# Substitutions in a minibinder against a DUF3291 domain-containing protein

The target is a DUF3291 domain-containing protein from an unclassified Sphingomonas.

Target sequence: MTASFVLSVTRFRVRSLRFLPFFMIHAQRSLVQIRRAEGYLGGALRHDRDHAYWTASVWRNEAALLAYVTSGAHRSAMPKMTEWGDEASTVRWDQDSAALPSWPEAIERMRRDGRAMPLRHPGSAHAALAFADSEPAQMARI

Starting binder sequence: SVKLSKKGKYYYKKLKKAVEKYKKENSNETLINVVKYMQRLADFVDDVQEMLELLSEIMGDEDKARELMAYDFI

Predicted structure:
């Protein structure tokens, strides 16, 4: 039995485009944080044409992931995300390799196993993760 | 057991009450309040495992505590 890596995928969408610039500032600060995080092994970003923002990241272990999400800029952004978003979800799983998922796999796992984050102003698709398919507008490695 | 400062004990108590209210109401707003006090308590806990222990104790369920701590927007 080899040690497992932890994969984390998030999806977030602002409830109004007026919040998008502010969201992107906080997302950028979280990216600065993640690149320096102990146990971070790699990640990728995807912005969809419907303005959903996806991240995928791979971690040496669960403790590394939990330390990242609960500290620094990421932690400071959380209250704003609950106010600005109308859809937000996360999914994570263990795997034998540090390979990032393809975006089709990440999206499938989100639909199948994802969990909705609490939001102050959830949209109608939020709780059931009934988000529509959307074409990517931009993809990048972190 | 995890040793908490005076401010840490205050937020532990607040978090415990927030969880009790969430268990009764099972509402989106009460869950957001749980997340709020979890984050505030985290300022007074030096270690992720200690934080997980405290949250597990308060929630009565380690799996739910792990799930809540792993929630991520970005």
């Amino acid at each position: 039995m080899t040690a497992s890596f932890v994969l984390s995928v998030t999806r977030f969408r602002v409830r109004s485009l007026r919040f998008l610039p502010f969201f992107m500032i906080h997302a950028q600060r979280s990216l600065v944080q993640i690149r320096r995080a102990e146990g971070y092994l790699g990640g990728a970003l995807r912005h969809d044409r419907d303005h959903a923002y996806w991240t995928a990241s791979v971690w040496r272990n669960e403790a590394a992931l939990l330390a990242y999400v609960t500290s620094g800029a990421h932690r400071s952004a959380m209250p704003k995300m609950t106010e600005w978003g109308d859809e937000a979800s996360t999914v994570r799983w263990d795997q034998d390799s540090a390979a990032l998922p393809s975006w089709p796999e990440a999206i499938e796992r989100m639909r199948r196993d994802g969990r909705a984050m609490p939001l102050r102003h959830p949209g109608s698709a939020h709780a059931a993760l009934a988000f529509a398919d959307s074409e990517p507008a931009q993809m990048a490695r972190i | 057991s995890v040793k908490l400062s005076k401010k840490g004990k205050y937020y532990y108590k607040k978090l415990k009450k927030a969880v009790e209210k969430y268990k009764k109401e099972n509402s989106n707003e009460t869950l957001i309040n749980v997340v709020k006090y979890m984050q505030r308590l985290a300022d007074f806990v030096d270690d992720v495992q200690e934080m997980l222990e405290l949250l597990s104790e308060i929630m009565g369920d380690e799996d739910k505590a792990r799930e809540l701590m792993a929630y991520d927007f970005i």

All structures here are computed, and every outcome is judged from the modelled interface rather than measured.

## Trial 1

Is E67→D in the binder beneficial, detrimental or neutral?

Prediction: Strongly beneficial. The starting design has no reliable placement on the target. With a side chain one methylene shorter, D67 in helix 4 forms salt bridges with target R92 and R115, and also packs against R115 and makes a backbone hydrogen bond to it. The charge is unchanged, so the gain probably reflects fit. This design becomes the incumbent, the running best on which trials build.

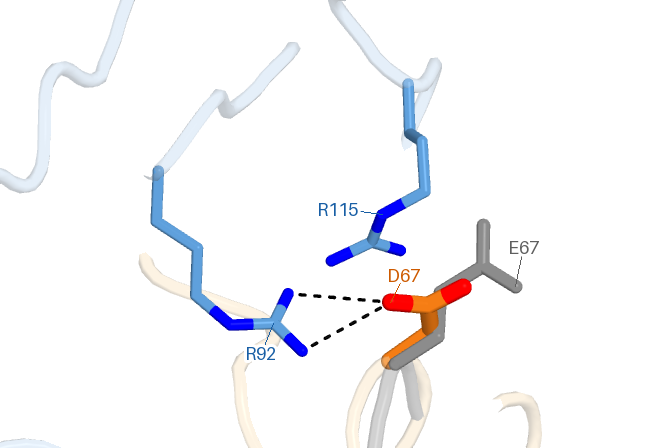
E67→D beside target R92 and R115, with the old side chain gray, the new one orange and target residues blue. Each close-up shows one of several predicted models, with close polar atoms joined by dashes; the text counts only contacts that most of the models share.

## Trial 2

How does D43→E/R66→Y alter the way the binder recognises the target?

Prediction: Recognition worsens greatly. In helix 2, E43 loses the salt bridge that D43 makes with target R75. In helix 4, Y66 gives up arginine's pairing with target E62 and, in a different binding pose, lies against target T82, P118, L119 and R120. Either lost charge pair could contribute. The incumbent stays.

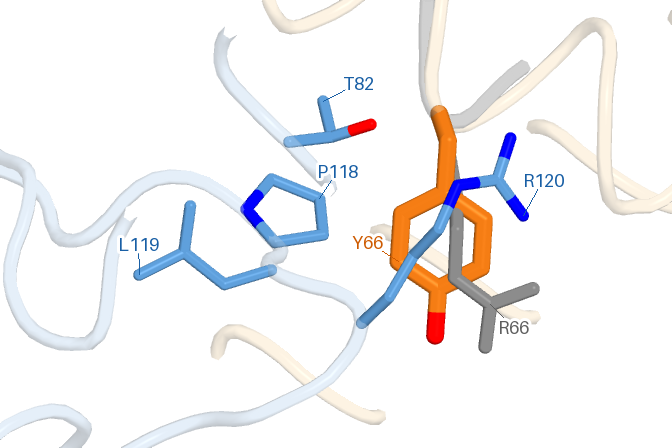
R66→Y with target T82, P118, L119 and R120, the old binder overlaid on the new pose.

## Trial 3

If E29→R goes into the binder, is the complex more or less stable?

Prediction: Less stable. E29 in helix 2 forms a salt bridge with target R120, whereas R29 finds no lasting partner. Reversing the charge probably turns attraction into repulsion, and E29 is kept.

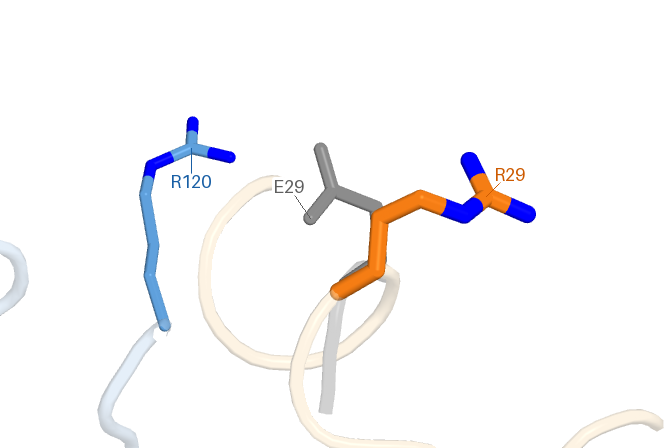
E29→R beside target R120.

## Trial 4

Which label suits D43→W/R66→E: beneficial, detrimental or neutral?

Prediction: Strongly detrimental. The binder no longer settles into a dependable pose. Tryptophan cannot replace D43's salt bridge to target R75, and E66 would bring a negative charge toward target E62, though neither effect is isolated. Both substitutions are dropped.

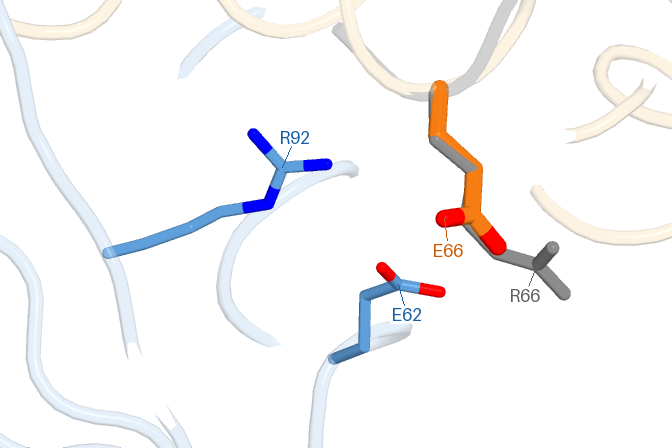
R66→E with target E62 and R92, the variant overlaid on the earlier pose.

## Trial 5

What does D67→V do to recognition of the target?

Prediction: Recognition worsens. Valine still rests against target R115 but loses the backbone hydrogen bond and both salt bridges, suggesting that the carboxylate matters. The pose shifts, and binder F73 leaves target T10, F23 and H74 for F12. D67 stays.

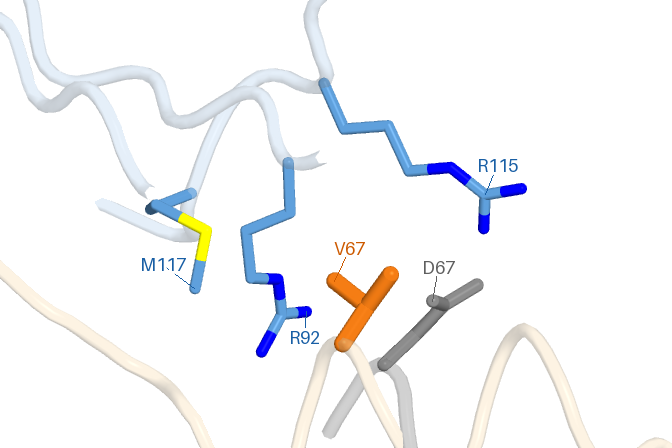
D67→V among target R92, R115 and M117.

## Trial 6

With L31→F in the binder, is the complex more or less stable?

Prediction: Much less stable. L31 in helix 2 sits against target P118, while the phenylalanine variant has no convincing placement. The larger, rigid ring may not fit beside the proline. The incumbent is unchanged.

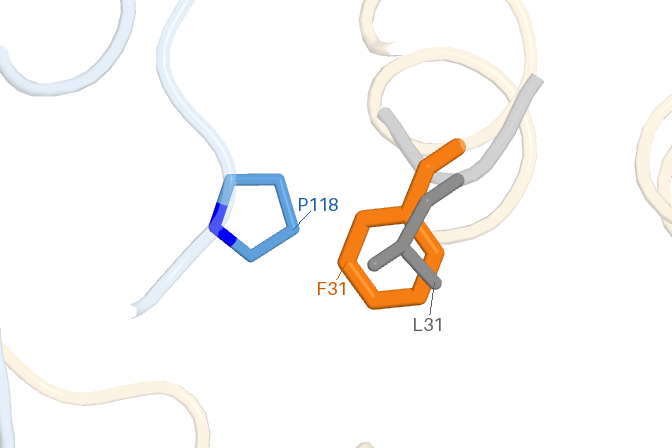
L31→F beside target P118.

## Trial 7

Is D63→E/D67→E beneficial, detrimental or neutral?

Prediction: Strongly detrimental. Binder position 63 in helix 4 makes no persistent contact with either side chain. E67 keeps a salt bridge to target R115 but loses the backbone hydrogen bond and the bridge to R92. Binder F73 also moves from target F23, H74 and A77 to F12, A88 and M117. Trial 1 points to position 67 as the likelier cause. Neither substitution is kept.

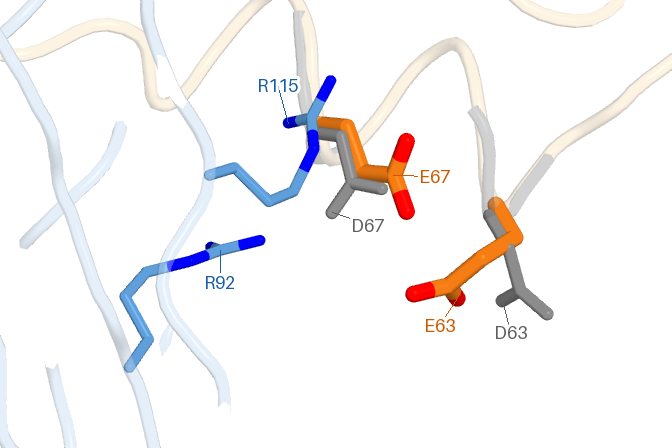
D63→E/D67→E with target R92 and R115.

## Trial 8

How does N28→D change the binder's recognition of the target?

Prediction: Recognition improves. D28 in helix 2 keeps asparagine's hydrogen bond to the backbone of target L119 and adds packing against P118. A carboxylate may accept that bond more strongly. Binder F73 switches partners just as in trial 7, so that movement alone cannot explain the gain. D28 joins the incumbent.

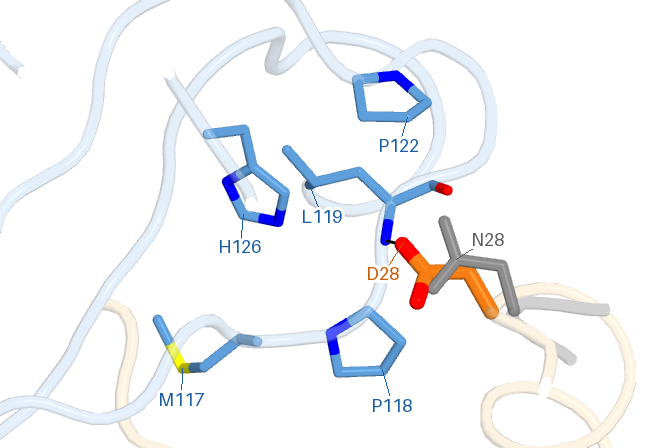
N28→D near target M117, P118, L119, P122 and H126.

## Trial 9

Does A70→N make the complex more or less stable?

Prediction: Much less stable. A70 in helix 4 tucks against target R92. Asparagine instead touches target L66 and makes a backbone hydrogen bond to R115, while binder D67 loses its salt bridge to that arginine and binder Y71 reaches target M78. Despite the new contacts, a larger polar group may crowd this spot. A70 remains.

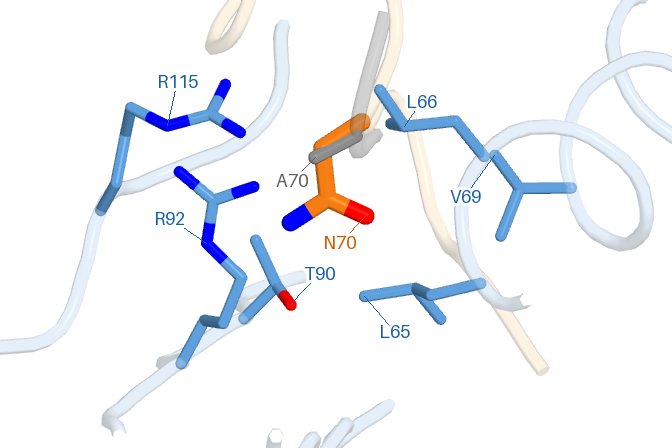
A70→N among target L66, V69, T90, R92 and R115.

## Trial 10

Should V48→T/R66→Q be labelled beneficial, detrimental or neutral?

Prediction: Strongly detrimental. No trustworthy pose emerges. Threonine puts a hydroxyl where V48 in helix 3 meets the nonpolar target residues L66 and A67, and glutamine lacks the charge that pairs R66 with target E62. Either could be responsible, and both are discarded.

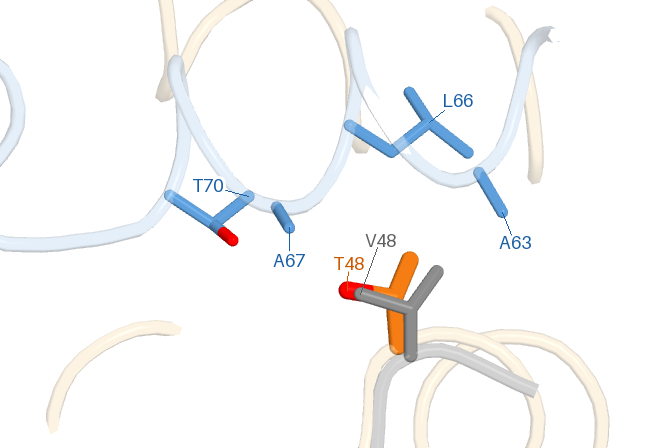
V48→T with target A63, L66, A67 and T70, the variant overlaid on the earlier pose.

## Trial 11

How does D28→I affect recognition?

Prediction: Recognition worsens sharply. Isoleucine's side chain cannot reproduce D28's hydrogen bond to the backbone of target L119, and the binder's placement becomes uncertain. Asparagine and aspartate both make this bond, which suggests that it anchors helix 2. D28 is retained.

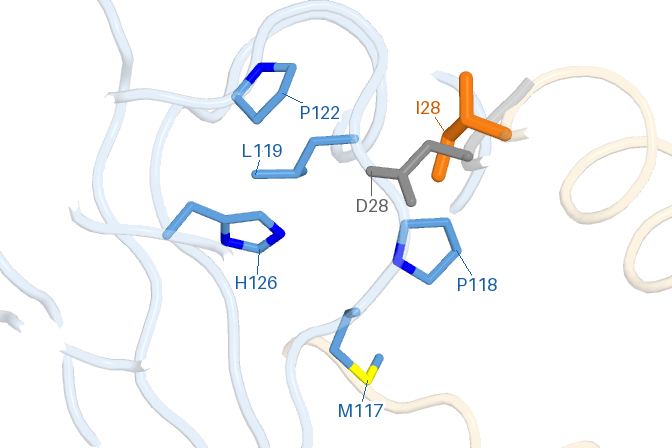
D28→I near target M117, P118, L119, P122 and H126.

## Trial 12

If the binder carries L31→I, is the complex more or less stable?

Prediction: Much less stable. Isoleucine still touches target P118, but binder D28 loses its hydrogen bond to target L119. Branching closer to the backbone may nudge this end of helix 2 out of position. Leucine stays.

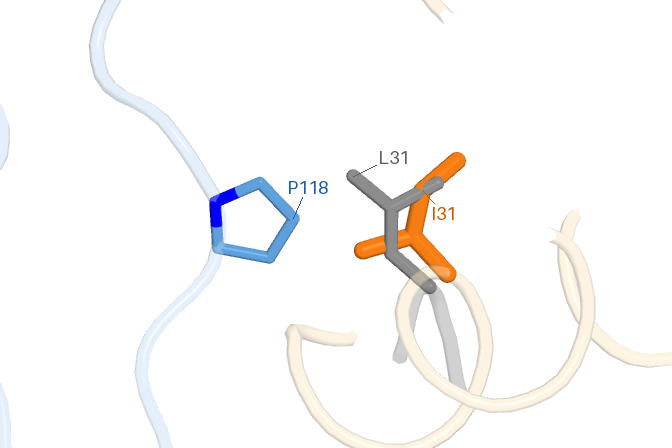
L31→I beside target P118.

## Trial 13

Which describes Q39→K: beneficial, detrimental or neutral?

Prediction: Strongly detrimental. Q39 in helix 2 lies against target R75 and makes a backbone hydrogen bond to it. The lysine variant cannot be placed reliably, perhaps because it sets a positive charge beside that arginine. The incumbent keeps Q39.

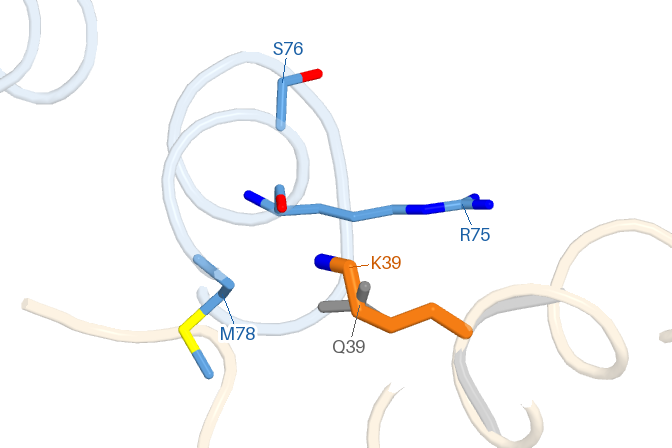
Q39→K with target R75, S76 and M78, the variant overlaid on the earlier pose.

## Trial 14

How does F73→Y/I74→F alter the way the binder recognises the target?

Prediction: Recognition improves. In the binder's terminal loop, Y73 keeps the ring's contacts with target F12, M78, M81, A88 and M117, adds T82 and L119, and hydrogen-bonds to the backbone of P118. Binder F74 keeps target F23, A27 and S30 and also reaches H26, Y53, A77 and M81. It takes over the backbone hydrogen bond to target H74 from binder position 73, giving up one to target Y68.

Binder D72 loses a hydrogen bond to target S8, but fuller packing on this largely hydrophobic surface plausibly outweighs that. Neither substitution can be credited alone, and both enter the incumbent.

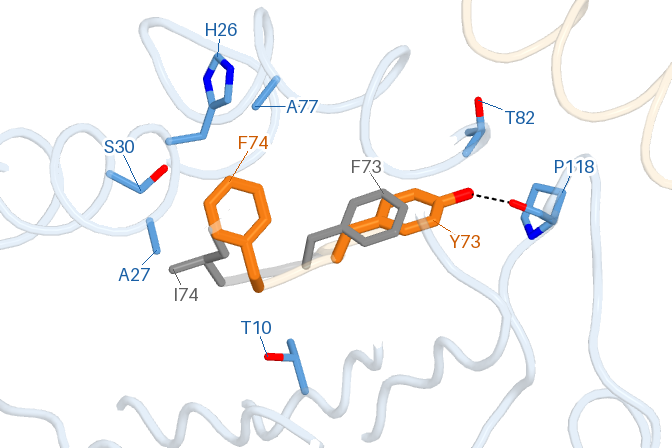
F73→Y/I74→F among target T10, H26, A27, S30, A77, T82 and P118.

## Trial 15

Is the complex more or less stable with V35→L?

Prediction: Much less stable. V35 in helix 2 has no sustained contact with the target, yet leucine leaves the binder without a well-defined pose. The contacts do not explain this. V35 is kept.

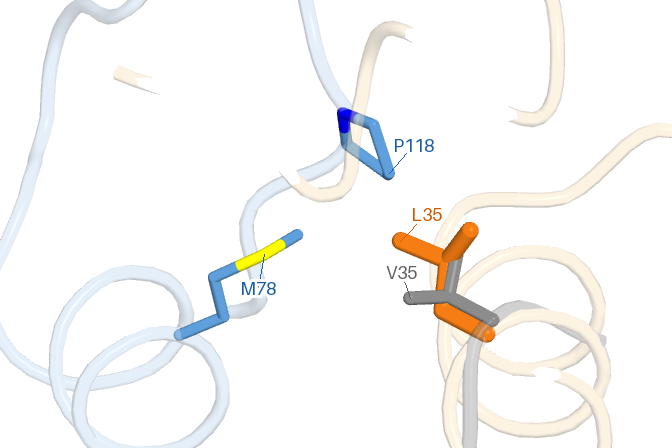
V35→L with target M78 and P118, the variant overlaid on the earlier pose.

## Trial 16

Is Y71→M beneficial, detrimental or neutral?

Prediction: Beneficial. In the terminal loop, methionine meets target M117 and P118 just as tyrosine does. Binder D67 loses its salt bridge to target R115, and binder F74 loses touch with target Y53, so the contacts offer no clear reason for the gain. A flexible side chain may simply fit more easily. M71 is carried forward.

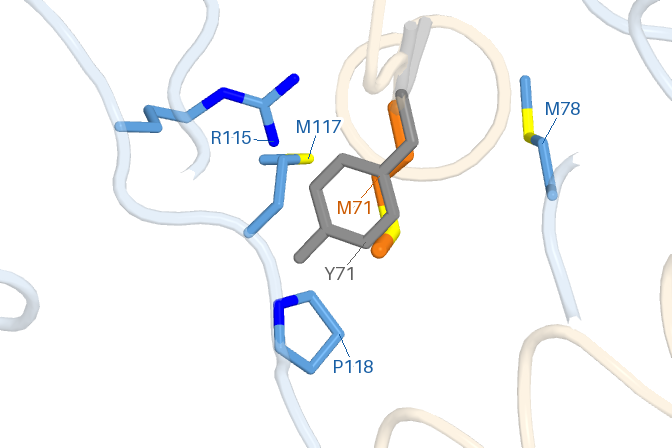
Y71→M among target M78, R115, M117 and P118.

## Trial 17

What happens to recognition with L31→M/D72→S?

Prediction: Recognition worsens greatly. M31 still meets target P118. In the loop, S72 keeps the contact with target V69 and the hydrogen bond to H74 but no longer packs against T10 or H74. Binder I32 and Y73 both lose target L119. Either substitution could cause this loosening, and the incumbent stands.

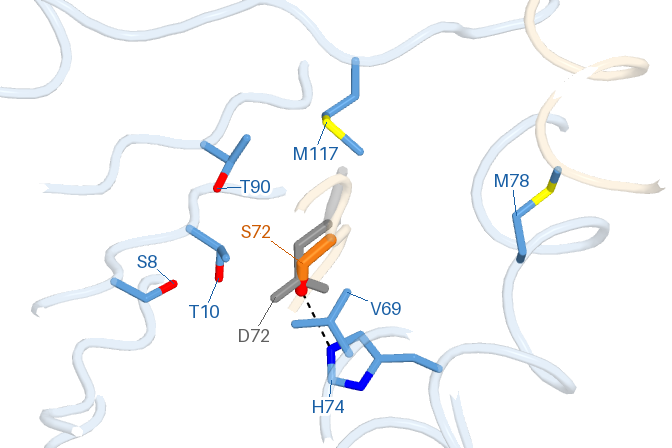
D72→S near target S8, T10, V69 and H74.

## What this target wants from a binder

The best design comes from trial 16. It carries N28→D/E67→D/Y71→M/F73→Y/I74→F and is predicted to bind far better than the start, with a confidently modelled interface.

Final binder sequence: SVKLSKKGKYYYKKLKKAVEKYKKENSDETLINVVKYMQRLADFVDDVQEMLELLSEIMGDEDKARDLMAMDYF

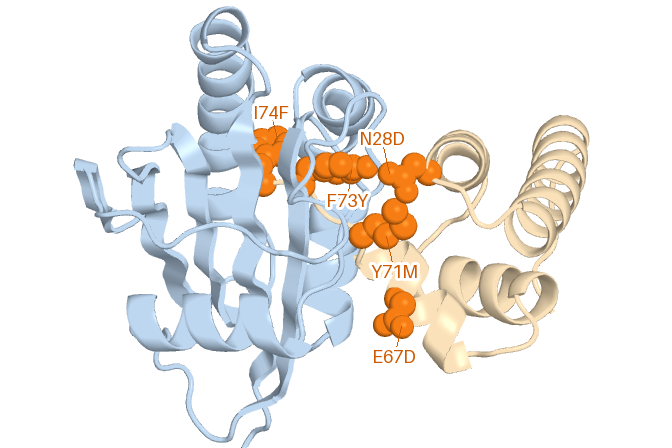
The final complex, with the target pale blue, the binder pale orange and side chains that differ from the start as orange spheres.

The predictions favor a terminal loop that covers the target's hydrophobic surface. Binder Y73 and F74 together lay aromatic rings against target F12, F23, M78 and M81, with flexible, nonpolar M71 beside target M117 and polar D72 bonded to target H74.

Around this loop, they favor complementary charges: a short acid at binder position 67 for target R92, acids at 43 and 29 for target R75 and R120, and arginine at 66 for target E62. Nonpolar binder V48 suits target L66 and A67. The evidence for binder positions 43, 48, 66 and 72 to 74 comes only from paired substitutions. Along target P118 and L119, the preferred binder has a hydrogen-bond acceptor at 28, ideally aspartate, with L31 and I32 supplying packing.

The predictions disfavor positive charge at binder positions 29 and 39, the larger residues tried at 35 and 70, and hydrophobic replacements for D28 or D67. Even conservative choices, such as isoleucine at 31 or glutamate at 67, carry a large predicted cost.